Biochemist: Which surface of the target, a transcriptional regulator from Actinomycetes, does this nanobody cover?

Target: MIADDKGAVPRGYRFADHVPYDTPDDLSELQGPTSGIVRVGPHIDTSQDPTYDLADASDLIALYSAVVRAGSADDHRRLLDRATLERLWPDLVLPHRCRETWTAHFPRLRTLGLRALSV

Starting nanobody: QVQLVESGGGLVQAGDSLRVSCAGSGFIFSGATMGWFRQAPGKEREFVASILSGGNAYYADSVRGRFTISRDNAESMMYLQMNSLKPEDTAVYYCAAATQRSAKFKTPEAYDYWGQGTQVTVSS

In silico complex, binder last:
């Protein structure tokens, strides 16, 4: 649990609102697979069959959403491809704080999100 | 009151093109995932195409390369351009909208609102 800059945890504290989200150091590090079947660990997907077919757009969006949200920087480097991440970014299903953390670290993703909203 | 109204269906011959349209109202159109589904007699409703709020488009394998989905957020319109039509494309085409983001956009259950459908008939 990350305490905010102001100290004490307020009444009604939501753990998910304050959980840190890891990111890679640079998007150029993201050279993960672009085809085939990917399996992830239970810290990313707790279902009984945590596998994703990268040729299926629904699976691909679900995988990228889960890995961005719950993956460590090592998971990001191993599982995400930069070009794929940038293409899917507007479509990812992410908590608000997660999306903010990533766009604060990577202004390119903020630009991609803003451009999509103008369509 | 959410409304989705399809138009542009009709009878065409195999090889022809047709464009169907969907007018949306009563929700924030630009924030919604929009989709086309179709249902032929005696068959279950099947996914055709979706255009997510970010503008990315996704297609069923049976229509990829022939159909193009697009949206005009300023006019709250979604379109499906259907080229190289085949008799097996004959169906009622339904417009659908989801106001919550979902990776499950190929399933009917991801969509909150549906139009009445427009008939597309492709004769040989």
């Amino acid at each position: 649990m990350i305490a905010d800059d102001k100290g004490a945890v307020p009444r009604g504290y939501r753990f998910a609102d304050h959980v840190p989200y890891d990111t890679p150091d640079d998007l150029s590090e993201l050279q993960g697979p672009t085809s085939g079947i990917v399996r992830v660990g239970p810290h990313i997907d707790t279902s009984q069959d945590p596998t994703y077919d990268l040729a299926d757009a629904s699976d691909l969006i679900a995988l990228y959403s889960a890995v961005v949200r719950a993956g460590s920087a090592d998971d990001h480097r191993r599982l995400l491809d930069r070009a794929t991440l940038e293409r899917l970014w507007p479509d990812l299903v992410l908590p608000h704080r997660c999306r903010e953390t990533w766009t604060a670290h990577f202004p390119r993703l903020r630009t991609l999100g803003l451009r999509a909203l103008s369509v | 009151q959410v409304q989705l109204v399809e138009s542009g269906g009709g009878l065409v011959q195999a090889g022809d093109s047709l464009r169907v349209s969907c007018a949306g109202s009563g929700f924030i159109f630009s924030g919604a995932t929009m989709g086309w589904f179709r249902q032929a007699p005696g068959k279950e409703r099947e996914f055709v195409a979706s255009i997510l709020s970010g503008g990315n488009a996704y297609y069923a394998d049976s229509v990829r390369g022939r159909f193009t989905i697009s949206r005009d957020n300023a006019e709250s319109m979604m379109y499906l351009q259907m080229n190289s039509l085949k008799p097996e494309d004959t169906a009622v085409y339904y417009c659908a909208a989801a106001t919550q983001r979902s990776a499950k956009f190929k399933t009917p259950e991801a969509y909150d609102y549906w139009g009445q459908g427009t008939q597309v008939t492709v004769s040989s």

Structural biologist: Numbering sequentially along each chain, it mainly covers the target's helical patch around A57, S58 and I61 and the stretch from P90 to V93, using CDR2 and CDR3. All structures and binding changes here are computed, not measured.

Biochemist: Take G to N at position 54, where the CDR2 glycine grazes the target's P90, D91 and A116. Does affinity rise or fall?

Structural biologist: Predicted affinity falls sharply, and no reliable pose emerges. There may be little room for a side chain here.

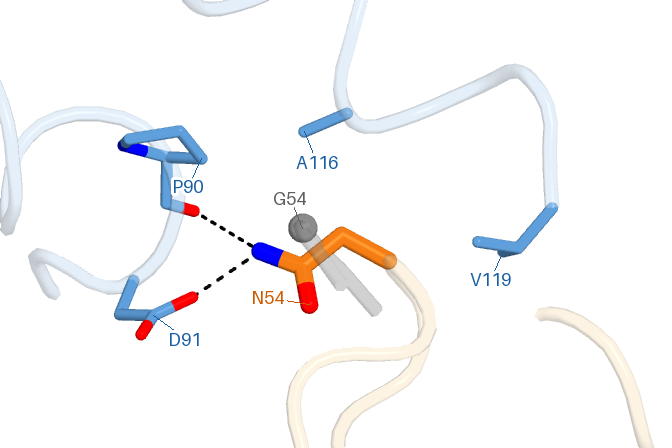
G to N at position 54, with the old residue gray, the new orange, and target P90, D91, A116 and V119 blue. Throughout, dashed lines are the polar contacts of just the one model drawn; the discussion ignores those that don't recur across predictions.

Biochemist: K106 in CDR3 forms a salt bridge with the target's D56. True or false: K to R at position 106 weakens binding.

Structural biologist: True, as predicted. The binder's placement becomes uncertain, suggesting that lysine's shape matters beyond its charge.

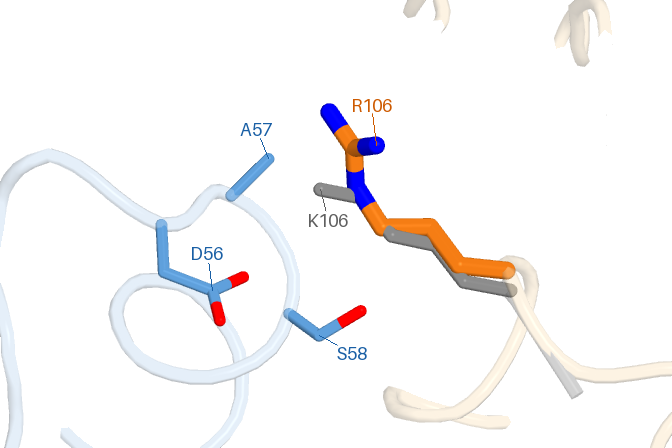
K to R at position 106, beside target D56, A57 and S58.

Biochemist: A103 in CDR3 rests against target I61 and A62, its backbone hydrogen-bonded to S58. Would A to V at position 103 bind better or worse?

Structural biologist: Worse, in the prediction. Valine keeps those contacts and adds target V93, but its branched bulk may sit awkwardly.

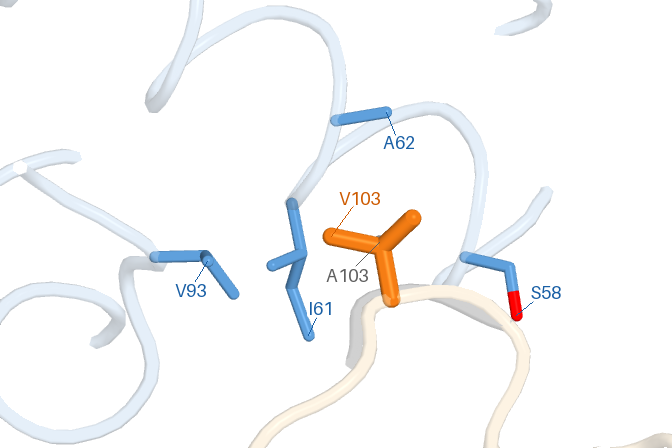
A to V at position 103, with target S58, I61, A62 and V93.

Biochemist: L52 in CDR2 lies against the target's D91. How does L to R at position 52 change binding?

Structural biologist: It severely erodes predicted binding, leaving no dependable pose. Despite the nearby acid, a long, charged side chain apparently fits poorly.

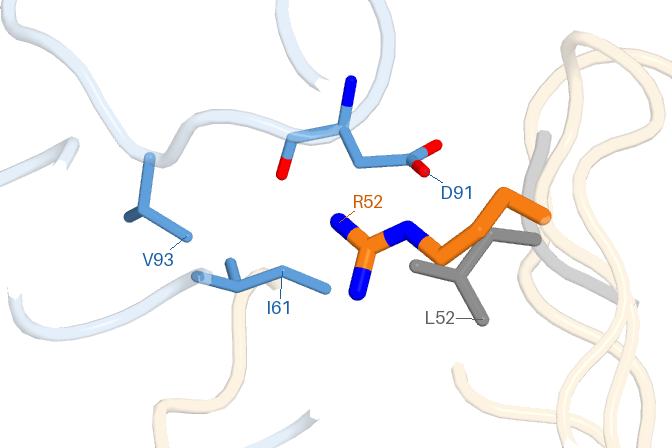
L to R at position 52, overlaid on the earlier pose, with target I61, D91 and V93.

Biochemist: T33 in CDR1 has no consistent target contact. Is T to S at position 33 worth synthesizing for tighter binding?

Structural biologist: Likely yes: predicted binding improves, making this candidate the running best. Serine makes no steady contact either, so contacts don't explain the gain.

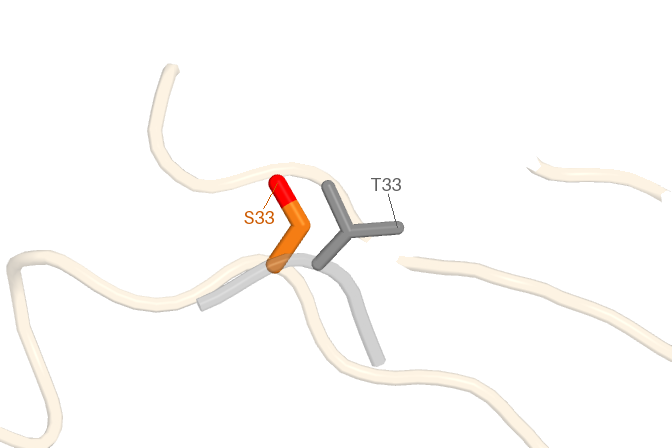
T to S at position 33, with no target residue near enough to draw.

Biochemist: Consider A to G at position 103, removing the methyl that meets target I61 and A62. Where does it land against the running best?

Structural biologist: Far above it in predicted binding, so the replacement stays. Glycine only brushes target A62, and the pose shifts. Binder S53 and G54 now hydrogen-bond to the target's P90 backbone, and G54 also to D91. Binder N56, Y58 and R101 lose hydrogen bonds to target R87, D91 and P90, respectively. A smaller, more flexible residue may let CDR2 settle better.

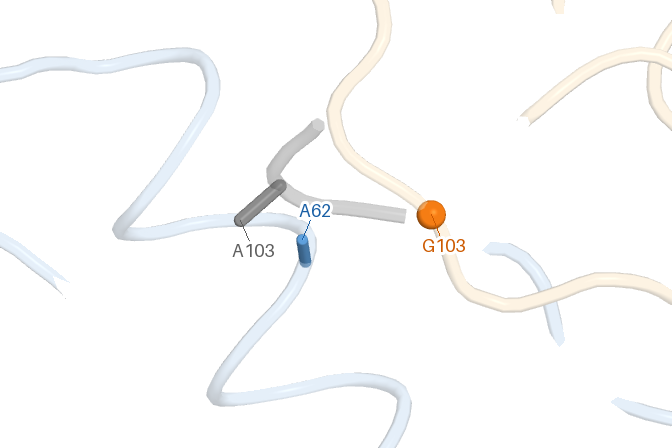
A to G at position 103 near target A62, with the old binder overlaid on the new pose.

Biochemist: Binder S33 now skims target D91 and V93. Does S to D at position 33 gain or lose affinity?

Structural biologist: It is predicted to lose a great deal. Aspartate finds no stable contact and the pose shifts, restoring binder N56's bond to target R87 but breaking those from S53 and G54 to target P90. Repulsion from the target's D91 is a plausible cause.

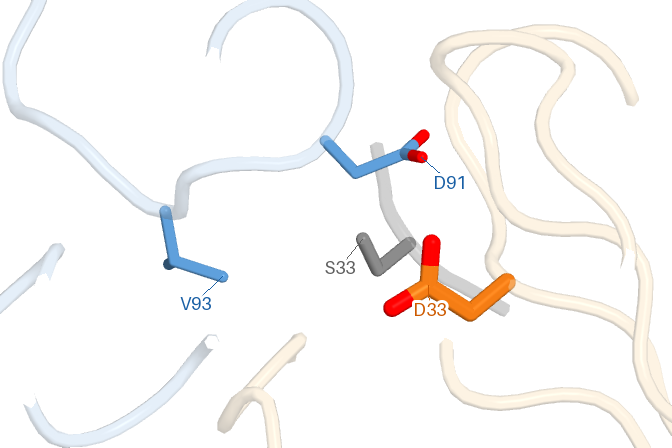
S to D at position 33, with target D91 and V93.

Biochemist: S30 in CDR1 just reaches target L117. True or false: S to R at position 30 makes a weaker binder.

Structural biologist: False; predicted binding barely shifts, and serine stays. Arginine leans on L117, but this contact seems to add little.

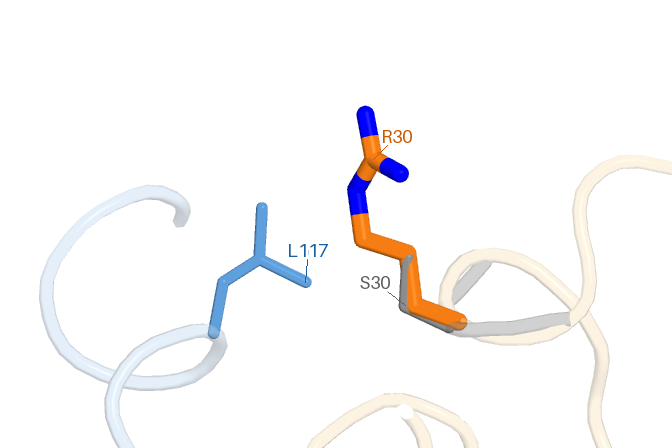
S to R at position 30, beside target L117.

Biochemist: F105 in CDR3 covers target A57, S58 and I61, with a backbone hydrogen bond to S58. Is F to L at position 105 better or worse?

Structural biologist: Much worse by prediction, with no convincing pose. Leucine is hydrophobic but probably cannot match the ring's broad face.

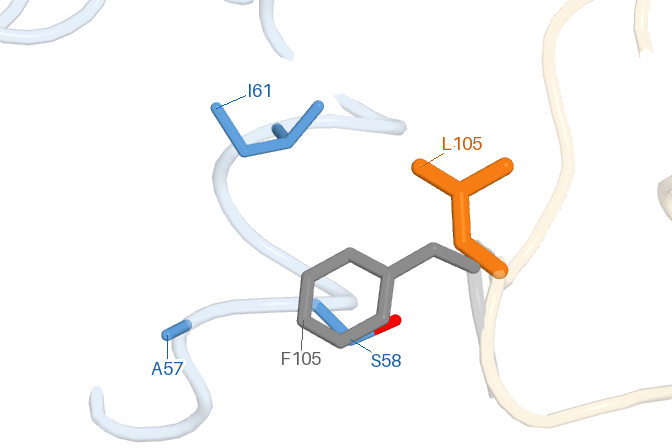
F to L at position 105, with target A57, S58 and I61.

Biochemist: Y58 in CDR2 sits against target A57. What does Y to F at position 58 do to binding?

Structural biologist: It erodes modelled binding. Phenylalanine still meets A57, and tyrosine's bond to target D91 is already absent in the running best, so the contacts leave the hydroxyl's value unexplained.

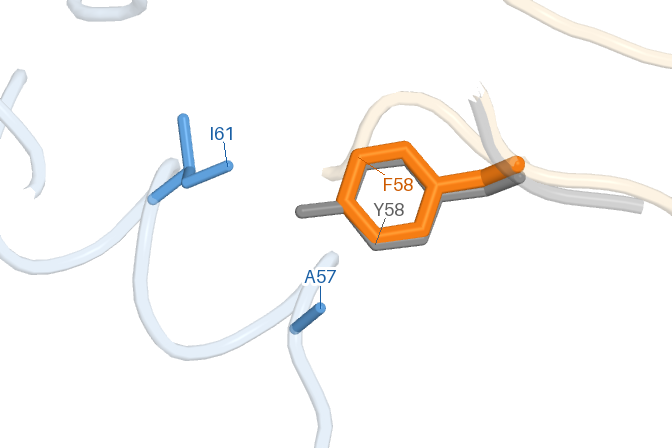
Y to F at position 58, with target A57 and I61.

Biochemist: The backbone of binder G54 now bonds to target P90 and D91. Is G to H at position 54 worth making?

Structural biologist: No, it is expected to bind far worse. Histidine presses against target P90 and A116 and hydrogen-bonds to D91, but the backbone bond to P90 disappears. A side chain probably obstructs that close approach.

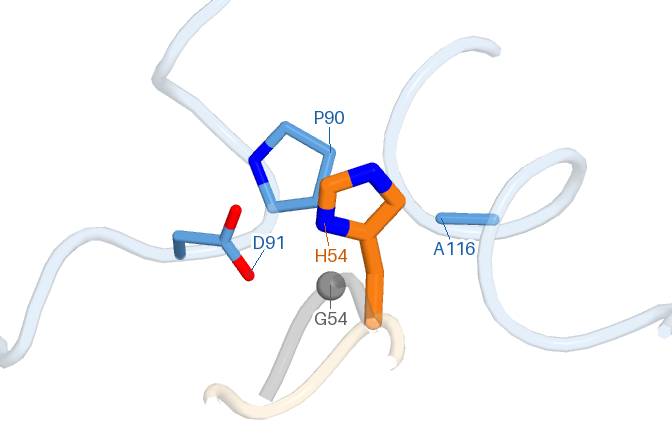
G to H at position 54, with target P90, D91 and A116.

Biochemist: F to H at position 105 changes the ring lying on target A57, S58 and I61. Where does that candidate land?

Structural biologist: Far below the running best in predicted binding, without a trustworthy pose. A smaller, polar ring seems ill suited to this largely nonpolar patch.

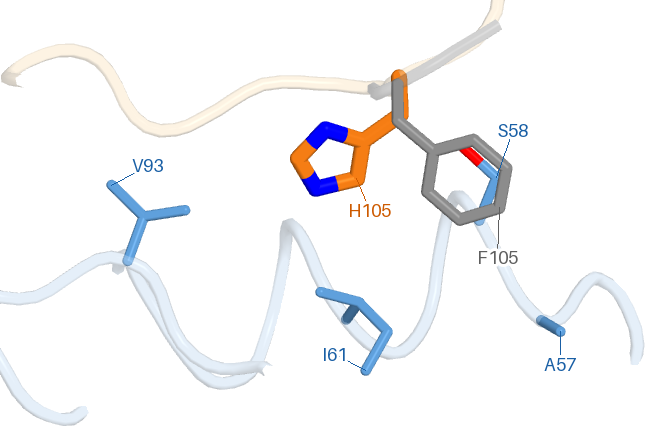
F to H at position 105, with target A57, S58, I61 and V93.

Biochemist: And G in place of that same ring: does F to G at position 105 gain or lose affinity?

Structural biologist: Computed affinity drops steeply, and the placement is again uncertain. Glycine presumably leaves the patch uncovered.

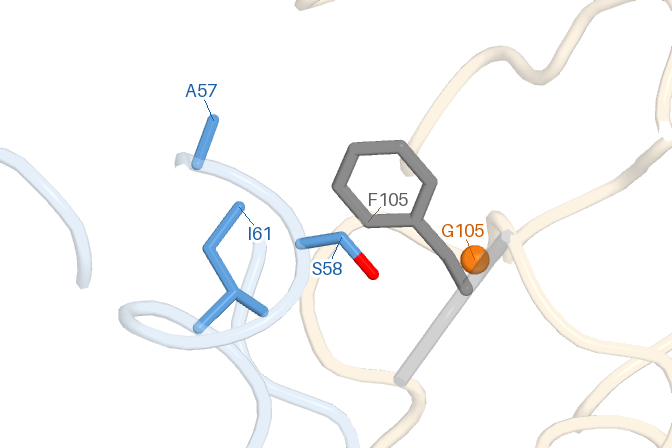
F to G at position 105, overlaid on the earlier pose, with target A57, S58 and I61.

Biochemist: Binder L52 now contacts both I61 and D91 of the target. True or false: L to N at position 52 weakens binding.

Structural biologist: True, and the predicted loss is large, with no clear pose. Together with the arginine result, this suggests the position needs a nonpolar side chain.

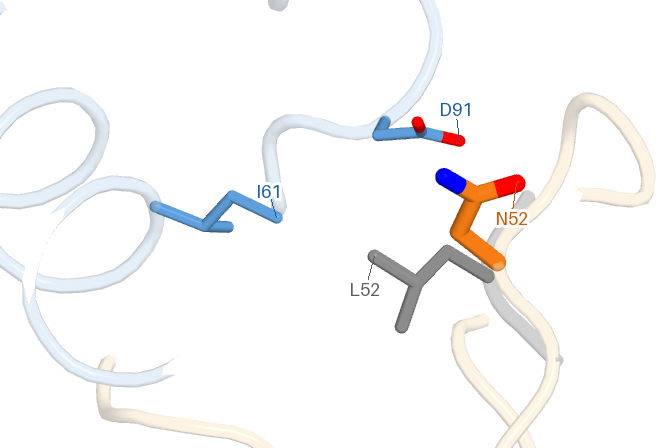
L to N at position 52, overlaid on the earlier pose, with target I61 and D91.

Biochemist: Would G to K at position 54, where the backbone bonds to target P90 and D91, bind better or worse?

Structural biologist: Far worse, the prediction says, and no pose is reliable. As with asparagine and histidine, bulk is the likely problem, whatever attraction D91 offers.

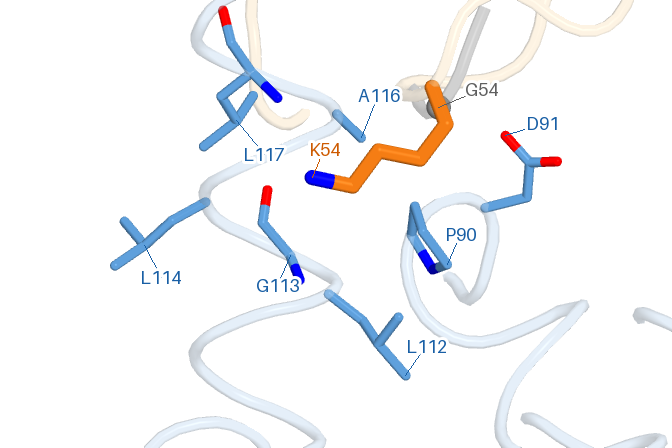
G to K at position 54, overlaid on the earlier pose, with target residues including P90, D91 and A116.

Biochemist: R101 in CDR3 now only glances off target R69 and V93. How does R to N at position 101 affect binding?

Structural biologist: It boosts predicted binding and becomes the running best. Asparagine nestles against target R69, perhaps because repulsion between the arginines is gone. New hydrogen bonds join binder S53 and G55 to target D91, and the binder's S102 backbone to target S65. In exchange, binder Q100 loses its bond to target R69, while A98 and S102 stop packing against target V93 and S65, respectively.

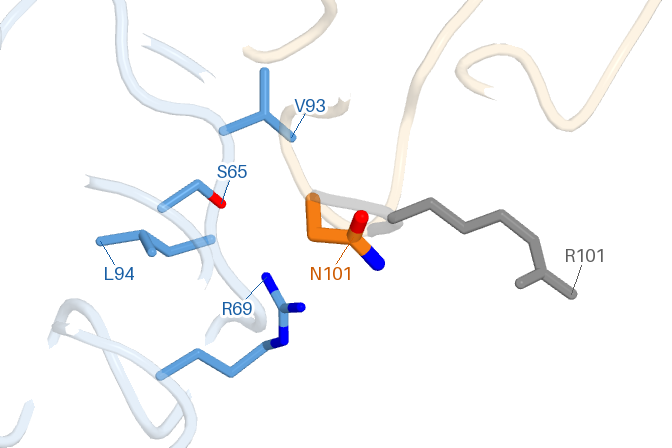
R to N at position 101, with target S65, R69, V93 and L94.

Biochemist: Which candidate is best overall?

Structural biologist: The one combining T to S at position 33, A to G at position 103 and R to N at position 101. It is predicted to bind far better than the start, with a confidently modelled interface.

Its sequence: QVQLVESGGGLVQAGDSLRVSCAGSGFIFSGASMGWFRQAPGKEREFVASILSGGNAYYADSVRGRFTISRDNAESMMYLQMNSLKPEDTAVYYCAAATQNSGKFKTPEAYDYWGQGTQVTVSS

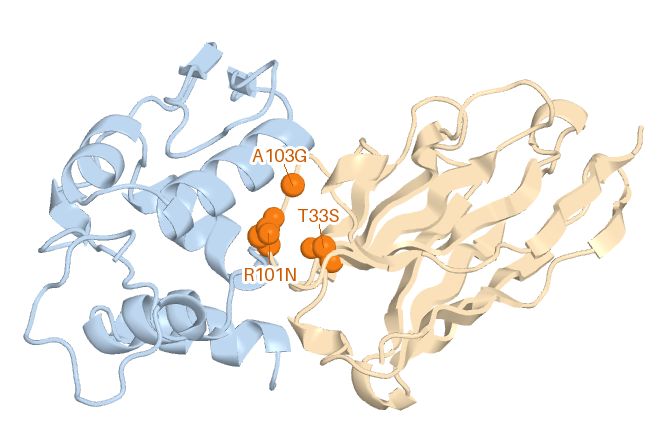
The final complex, with the target pale blue, the binder pale orange and side chains differing from the start as orange spheres.

Biochemist: So what does this target want from a binder?

Structural biologist: The predictions favor two anchors. In CDR2, binder residues 53 to 56 form hydrogen bonds around target P90 and D91, with glycine at 54, nonpolar leucine at 52 and tyrosine at 58. In CDR3, F105 lays a large nonpolar ring over target A57, S58 and I61, flanked by salt bridges from K104 to target D59 and from K106 to target D56, although no replacement tests K104.

Elsewhere on the binder, they favor small or neutral residues: serine at 33, glycine at 103 and asparagine at 101, beside target R69. They disfavor bulk at 54 or 103, polar residues at 52, an acid at 33 and smaller residues at 105. Even conservative replacements at 58 and 106 cost predicted binding, and extra contacts alone are no guarantee of improvement.